Designing a minibinder against a Flavobacterium STAS/SEC14 domain protein

The target was a STAS/SEC14 domain-containing protein from Flavobacterium.

Target sequence: MNLDGQMKLGKSTQNIQLIKGDFTPSEALEVVMALLDQKINFHQKQRLQKWELDHKTDSKEIDDRIKALEEDKQVVKNFLNTAQDLQSNITINGLLEIALVASHS

Starting minibinder: GDEDEEEEEEDEIVEKILDALSKRVSEFAERLEKAKNNKGLDAKELAKEIKELLSWLQDFALVLNRYSGFKLEIRLLI

Co-folded model of the target and the binder:
């Protein structure tokens, strides 16, 4: 039965609420910095893995994403310092999207 | 035929892997939400647990991508 013909045109994807809620600025700083650090770490590991497979791999796209994430960390720090001064709570909606695709079928 | 069975088996394997990963992440997120609501979970502890989960998931993805016929893509949206 070809009930899921559309799945063959796309990849299988799951969206998981990793974190959702209200935080103080201090709490949000800890959580968001950890999330951004892991995004950077993942790109760094991808870059290393690609380089191991092919030492001539161009990593500029990955490097640019890492740079943008480092800049995002500073933007978030500044935003949360301002929110601390205003005694504002911070809403975080952290969504984890994972997808698995067969590479050789 | 065997082609339909093989293709269905591949989709089934992909779905099982994805379901297992999403279940693990969902159980983690549910535990954190419960702890935050009931006990005021320390943000440093929350950050540490998130880091451990994501590190594990990233390592699993790198192994799967390198040594299998599957590619696990992970996107974290904030």
């Amino acid at each position: 039965m070809n009930l899921d013909g559309q799945m063959k045109l796309g990849k299988s994807t799951q969206n998981i609420q990793l974190i959702k809620g209200d935080f103080t600025p201090s709490e949000a700083l800890e959580v968001v910095m950890a999330l951004l650090d892991q995004k950077i770490n993942f790109h760094q590991k991808q870059r290393l893995q690609k380089w191991e497979l092919d030492h001539k791999t161009d990593s500029k796209e990955i490097d640019d994403r890492i740079k943008a994430l480092e800049e995002d960390k500073q933007v978030v720090k500044n935003f949360l310092n301002t929110a601390q001064d205003l005694q504002s709570n911070i809403t975080i909606n952290g969504l984890l999207e994972i997808a698995l695709v067969a590479s050789h079928s | 035929g065997d082609e339909d069975e093989e293709e269905e088996e591949e989709d089934e394997i992909v779905e099982k892997i994805l379901d297992a990963l999403s279940k693990r992440v969902s159980e983690f997120a549910e535990r954190l939400e419960k702890a935050k609501n009931n006990k005021g979970l320390d943000a440093k502890e929350l950050a540490k647990e998130i880091k451990e989960l994501l590190s594990w998931l990233q390592d699993f993805a790198l192994v799967l991508n390198r040594y299998s016929g599957f590619k696990l893509e992970i996107r974290l949206l904030i």

All structures and binding effects described here were predicted by computer, and none was measured in a lab.

The first step was S55A, in the binder's second helix, where the serine only grazed target Q38 and K45. Predicted binding was essentially unchanged, so the starting design remained the incumbent, the best so far. Alanine still brushed Q38, and the hydroxyl had apparently contributed little.

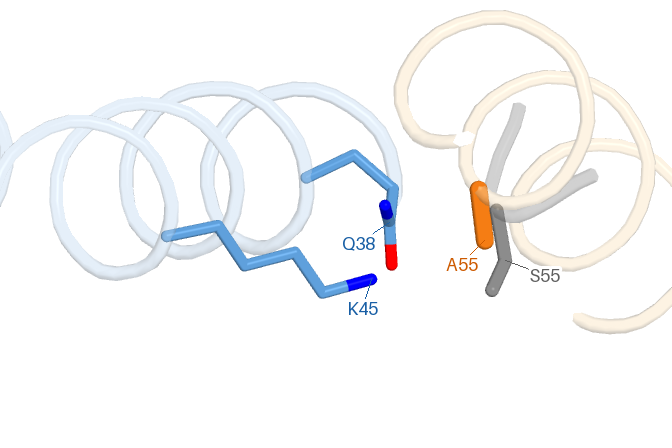
S55A near target Q38 and K45, with the old side chain in gray, the new one in orange and target residues in blue. Throughout, dashed lines are the polar contacts of just the one model drawn; the text counts only contacts that most of the models share.

Step 2 was L76T, in the loop that ends the binder, where leucine rested against target L35 and L96. This mutation was predicted to strengthen binding and was kept. Threonine gave up L96 but held on to L35 and hydrogen bonded to target K39. With both a methyl and a hydroxyl, it probably suited a spot bordered by greasy and charged side chains.

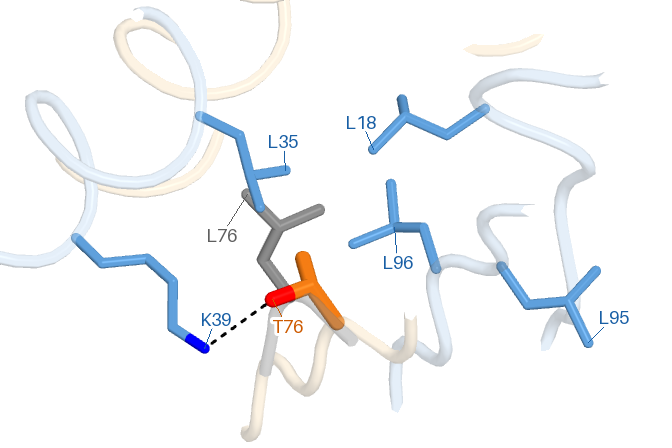
L76T with target L35, K39 and L96.

Step 3 combined K36L+E73I+I78M. K36, in a loop, had no lasting contact. E73, in the binder's strand, paired its backbone with target A99 and leaned on V101, while the terminal I78 touched target L35 and G94. The result was expected to be a weaker binder and was dropped. Its placement on the target was too uncertain to read contacts from or to blame any one mutation.

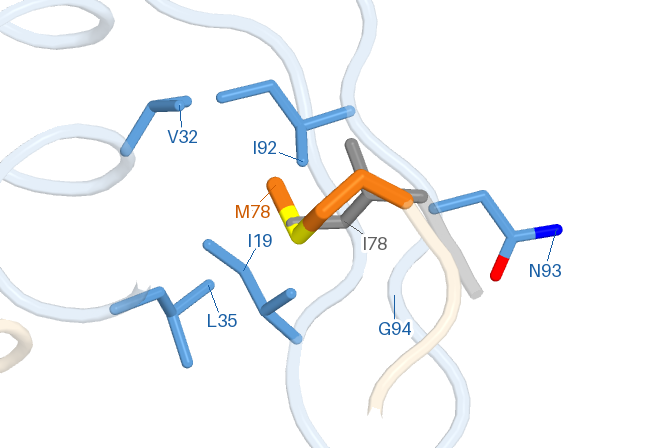
I78M with target I19, V32, L35 and G94.

Step 4 paired G69P+I78M. G69, just before the strand, made a backbone hydrogen bond with target S103, and I78 again lay against target L35 and G94. Expected to be a stronger binder, this design became the incumbent. Proline preserved the bond, and methionine reached further, adding target I19 and V32. A stiffer entry to the strand or a better-filled hydrophobic patch could each have helped.

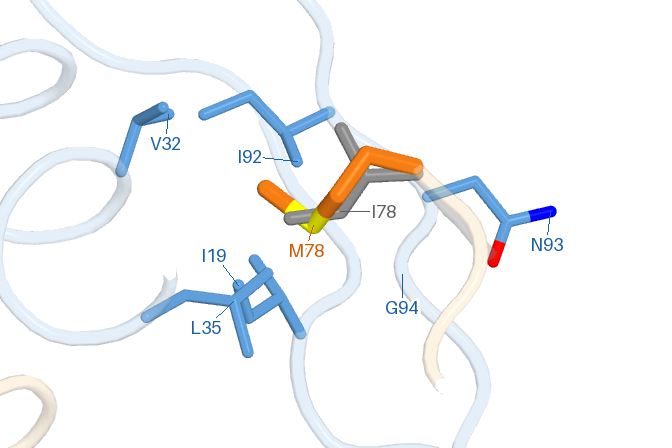
I78M among target I19, V32, L35 and G94.

Step 5, N65D, changed a second-helix residue with no consistent target contact. It made no appreciable difference to predicted binding, and the incumbent stayed. Aspartate only skimmed target Q49, so the added charge seemed to have no partner.

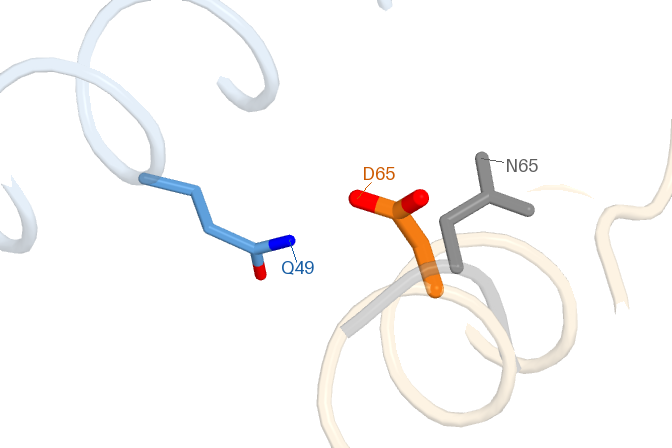
N65D beside target Q49.

In step 6, S22N replaced a first-helix serine that had no stable hold on the target. Predicted binding held level, and the mutation was not kept. Asparagine came just within reach of target Q14, probably too loosely to matter.

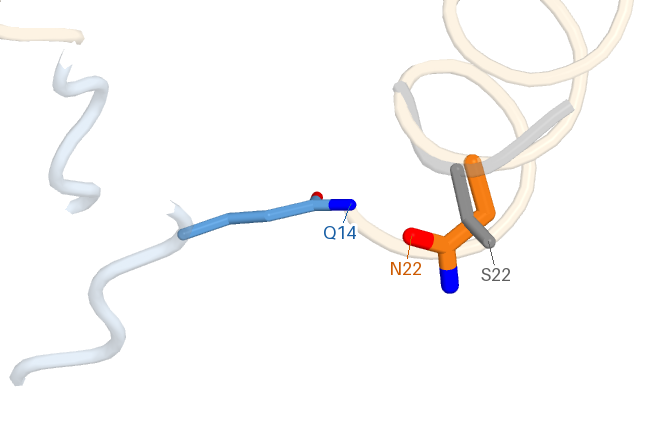
S22N beside target Q14.

Step 7 was D11L+K51E+L62F. D11, in the first helix, grazed target L9. In the second helix, K51 lay on target A34 and Q38, and L62 nestled among target F42, K45, Q46 and Q49. The trio was predicted to weaken binding sharply and was discarded. L11 made no lasting contact, E51 kept only Q38 and F62 only Q49, and the salt bridge from binder D59 to target K45 disappeared. The ring may have fitted poorly in leucine's niche, though the reversed charge at 51 could also have hurt.

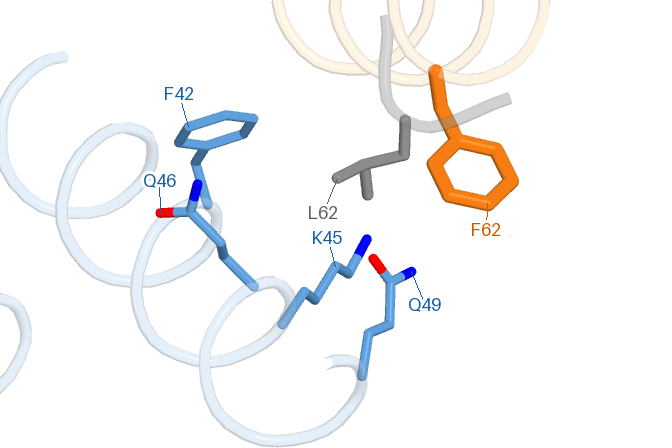
L62F with target F42, K45, Q46 and Q49.

Step 8 brought L41I+S55A+F70Y+E73I. L41 sat in a loop without steady contact, and S55 brushed target Q38. In the strand, F70 touched target L100 and A102, and E73 met target A99 and V101. Together they were predicted to strengthen binding, and all were carried forward. The new residues kept the same partners, while binder Q58 and N65 gained hydrogen bonds to the target's Q38 and Q49, possibly through a small shift of the helix. No single mutation could be credited. With E73I and I78M both now accepted, K36L became the likeliest suspect in step 3.

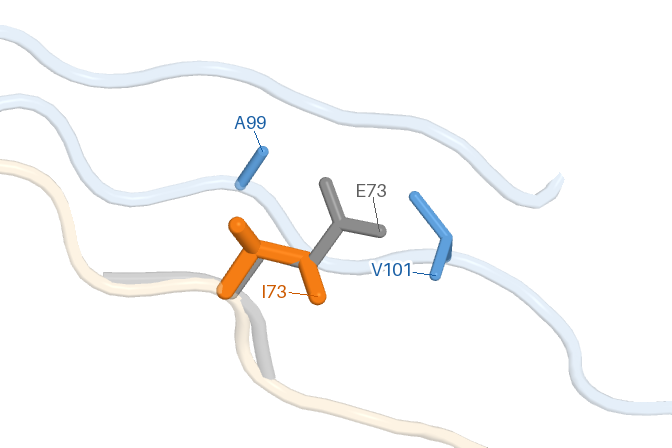
E73I with target A99 and V101.

Step 9 was L54A, at a second-helix leucine that touched target L35, Q38 and L96. The variant was expected to be a much weaker binder and was rejected. Alanine reached only Q38. Leucine had spanned the target's helix and strand, so shortening it probably left a hydrophobic cavity.

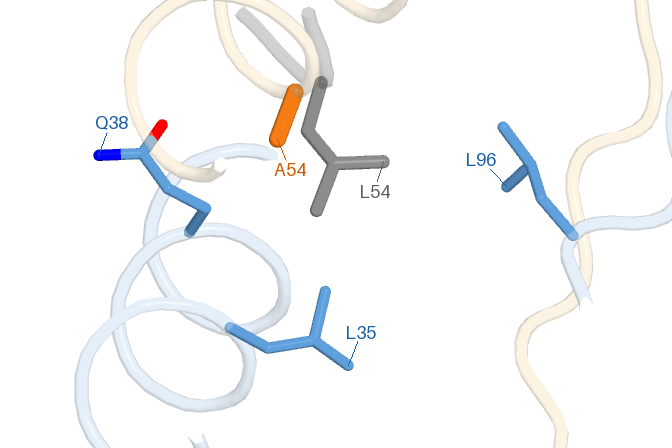
L54A with target L35, Q38 and L96.

Step 10 tried L77P in the closing loop, where leucine made a backbone hydrogen bond with target L95. The change was predicted to strengthen binding, giving a new incumbent. Proline, which has no backbone NH, lost that bond but settled against target L18, L35, G94 and L95. The snug packing, perhaps with a more rigid loop, apparently outweighed the loss.

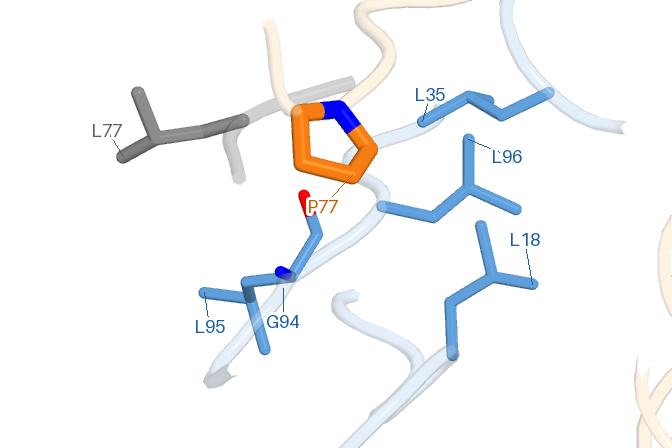
L77P with target L18, L35, G94 and L95.

Step 11, K71L, altered a strand residue whose backbone paired with target V101. Predicted binding fell steeply, so lysine stayed. Leucine kept the pairing and even added contact with target V101 and S103, while binder K51 slipped off target A34. These contacts do not explain so large a drop.

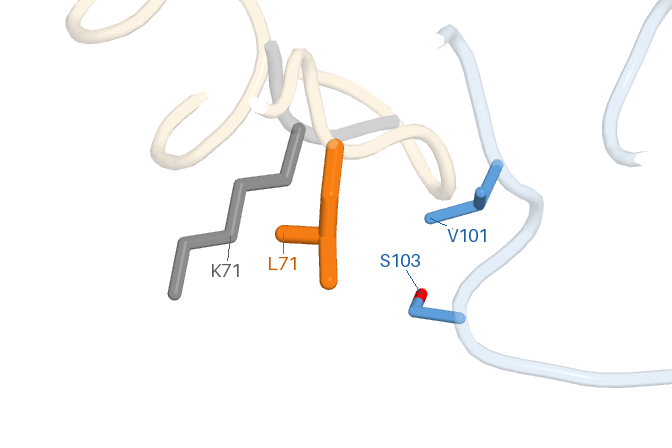
K71L with target V101 and S103.

Step 12 combined K51M+L62S+R75S. K51 touched target A34 and Q38, and L62 occupied its niche by target F42, K45, Q46 and Q49. The strand residue R75 held target E97 through both backbone pairing and a salt bridge. This design was expected to be a far weaker binder and was set aside. M51 kept only Q38, S62 lost its hold entirely, and S75 retained just the backbone pairing. Salt bridges from binder D59 and R66 to target K45 and E52 also vanished. As in step 7, replacing K51 and L62 came with a loosened second helix, though R75S may have shared the blame.

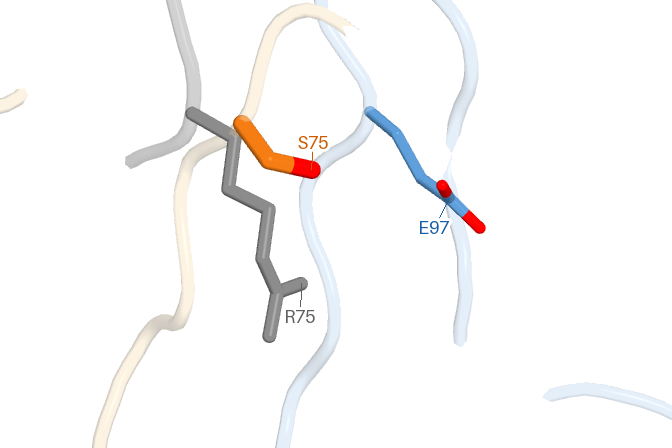
R75S beside target E97.

Step 13 was A61V, at a second-helix alanine that barely reached target F42. It was predicted to weaken binding greatly and was not adopted. Valine did press against F42, so the cost was not an obvious loss of contact. Its branched side chain is less comfortable in a helix and may have crowded the site.

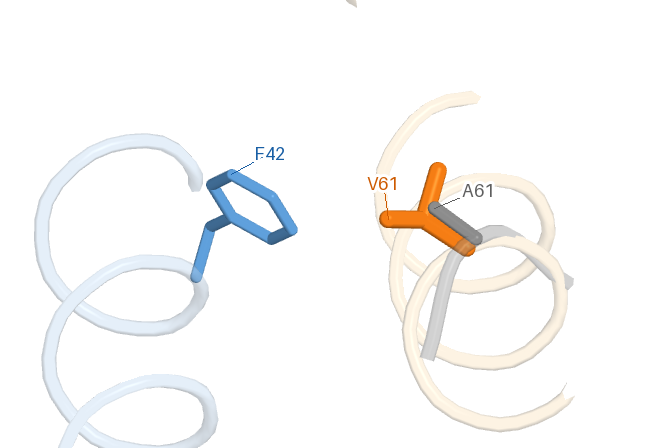
A61V beside target F42.

Step 14 tested S22N+V25T+L53F+P77F. In the first helix, S22 grazed target Q14, and V25 lay on target Q14 and I16. L53, in the second helix, skimmed target L18 and L96, and P77 sat against target L18, L35, G94 and L95. The combination was expected to be a weaker binder, and the incumbent stood. N22 hydrogen bonded to Q14, T25 kept only I16, and F53 contacted I16, L18 and L96. F77 restored the backbone bond to L95 but lost proline's packing, a plausible cost since it reversed the trade of step 10.

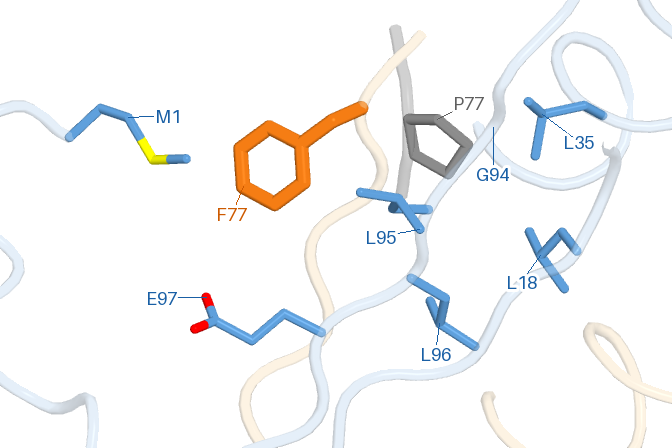
P77F with target L18, L35, G94 and L95.

Step 15, I73E, put glutamate back where isoleucine paired with target A99 and leaned on V101. Predicted binding scarcely moved, and isoleucine was retained. Glutamate made the same contacts, suggesting that E73I had not driven the gain in step 8.

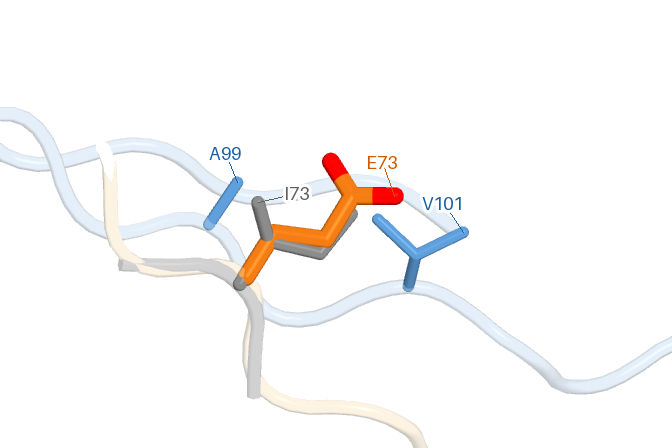
I73E with target A99 and V101.

Step 16 changed the same isoleucine, still against target A99 and V101, with I73V. The prediction was again about even, leaving the incumbent in place. Valine lost touch with V101 but kept the backbone bond to A99, which seemed to matter more than the side chain.

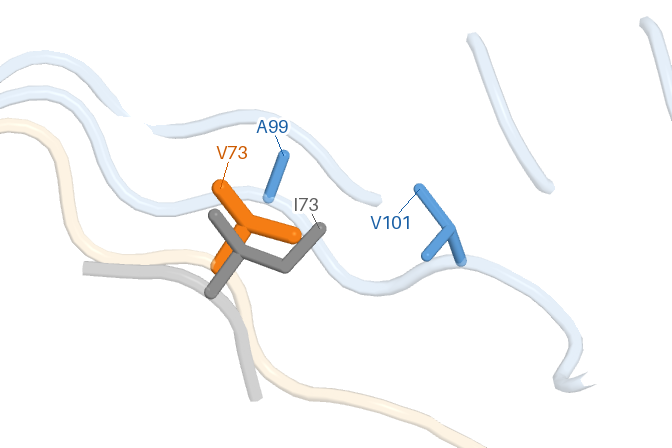
I73V with target A99 and V101.

Step 17 was L53W, at the leucine that lightly touched target L18 and L96. A much weaker binder was expected from this change, and it was discarded. Tryptophan contacted target I16 and L96, but was probably too bulky for the space. Phenylalanine here had also been part of a setback.

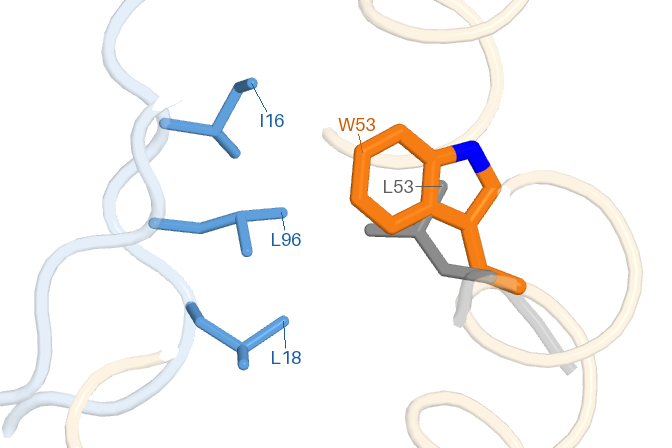
L53W with target I16, L18 and L96.

Step 18 combined V25Y+L57Y+P69L+Y70N. V25 touched target Q14 and I16, and L57, in the second helix, touched target I98. P69 was backbone bonded to target S103, and Y70 lay on target L100. The set was predicted to weaken binding severely and was rejected. Y25 kept only I16, Y57 spread across I16, L96 and I98, and L69 and N70 retained their predecessors' partners. Binder F28 lost target I16 and L18, hinting that the new tyrosines crowded that surface, although no mutation was isolated.

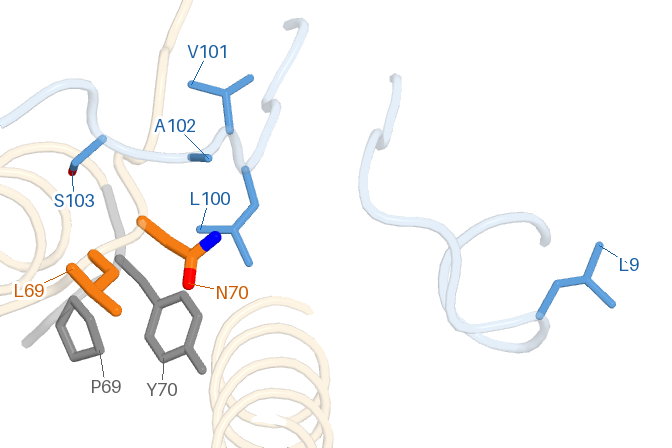
P69L and Y70N with target L100, A102 and S103.

Step 19 was S22N+V25T+L32I, all in the first helix. S22 grazed target Q14, V25 rested on target Q14 and I16, and L32 had no regular contact. These mutations were predicted to strengthen binding and were kept. N22 now touched target Q6 and M7 and hydrogen bonded to the M7 backbone, while T25 added a hydrogen bond to Q14. I32 stayed out of contact, but binder L18 gained target M7 and K8. The helix seemed to have engaged the target's N-terminal loop. S22N alone had been neutral, so the gain probably needed one or both companions.

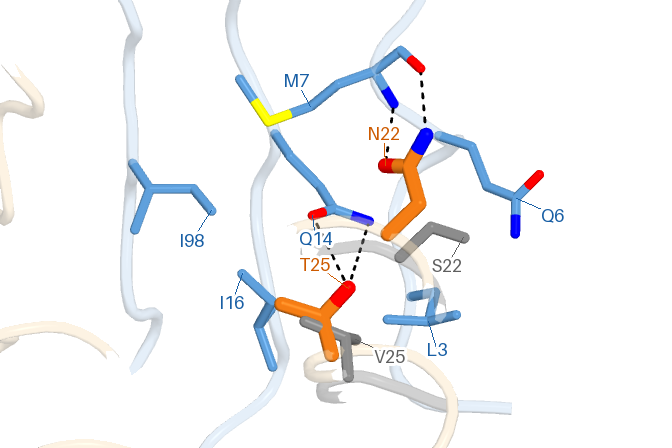
S22N and V25T with target Q6, M7, Q14 and I16.

That design was the best overall. It was expected to be a far stronger binder than the start, and its interface was modelled with confidence. It carried S22N+V25T+L32I+L41I+S55A+G69P+F70Y+E73I+L76T+L77P+I78M.

Final sequence: GDEDEEEEEEDEIVEKILDALNKRTSEFAERIEKAKNNKGIDAKELAKEIKELLAWLQDFALVLNRYSPYKLIIRTPM

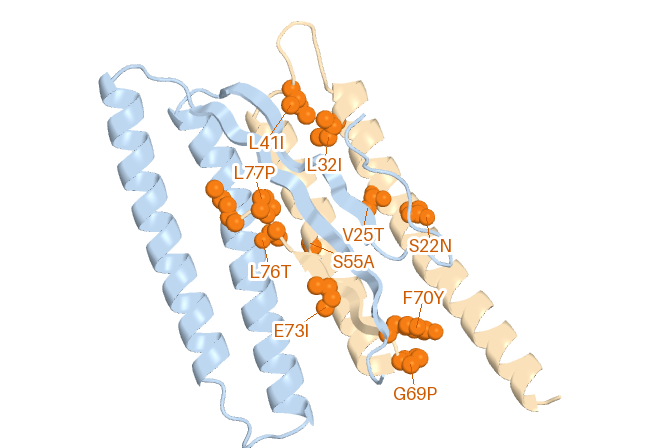
The final complex, with the target in pale blue, the binder in pale orange and side chains that differ from the start as orange spheres.

For this target, the predictions favor a binder strand that pairs with target E97, A99 and V101 through positions 75, 73 and 71. Position 73 accepted glutamate, isoleucine or valine, whereas lysine was much preferred to leucine at 71. Beyond the strand, they favor threonine at 76 for target L35 and K39, and proline at 77 for the hydrophobic patch around target L18 and L95. Methionine at 78 and proline at 69 were favored as a pair.

In the second helix, the predictions favor leucine at 54 to bridge target Q38 and L96, leucine at 53 and a small alanine at 61. Less certainly, they support keeping K51 and L62 against the target's helix, with D59 and R66 facing target K45 and E52. In the first helix, polar N22 and T25, accompanied by I32, suited target M7 and Q14.

The changes to avoid are hollowing out position 54, enlarging 53 or 61, and probably placing aromatic rings at 25, 57, 62 or 77. Extra contacts often came with weaker predicted binding, so fit appeared to count for more than bulk.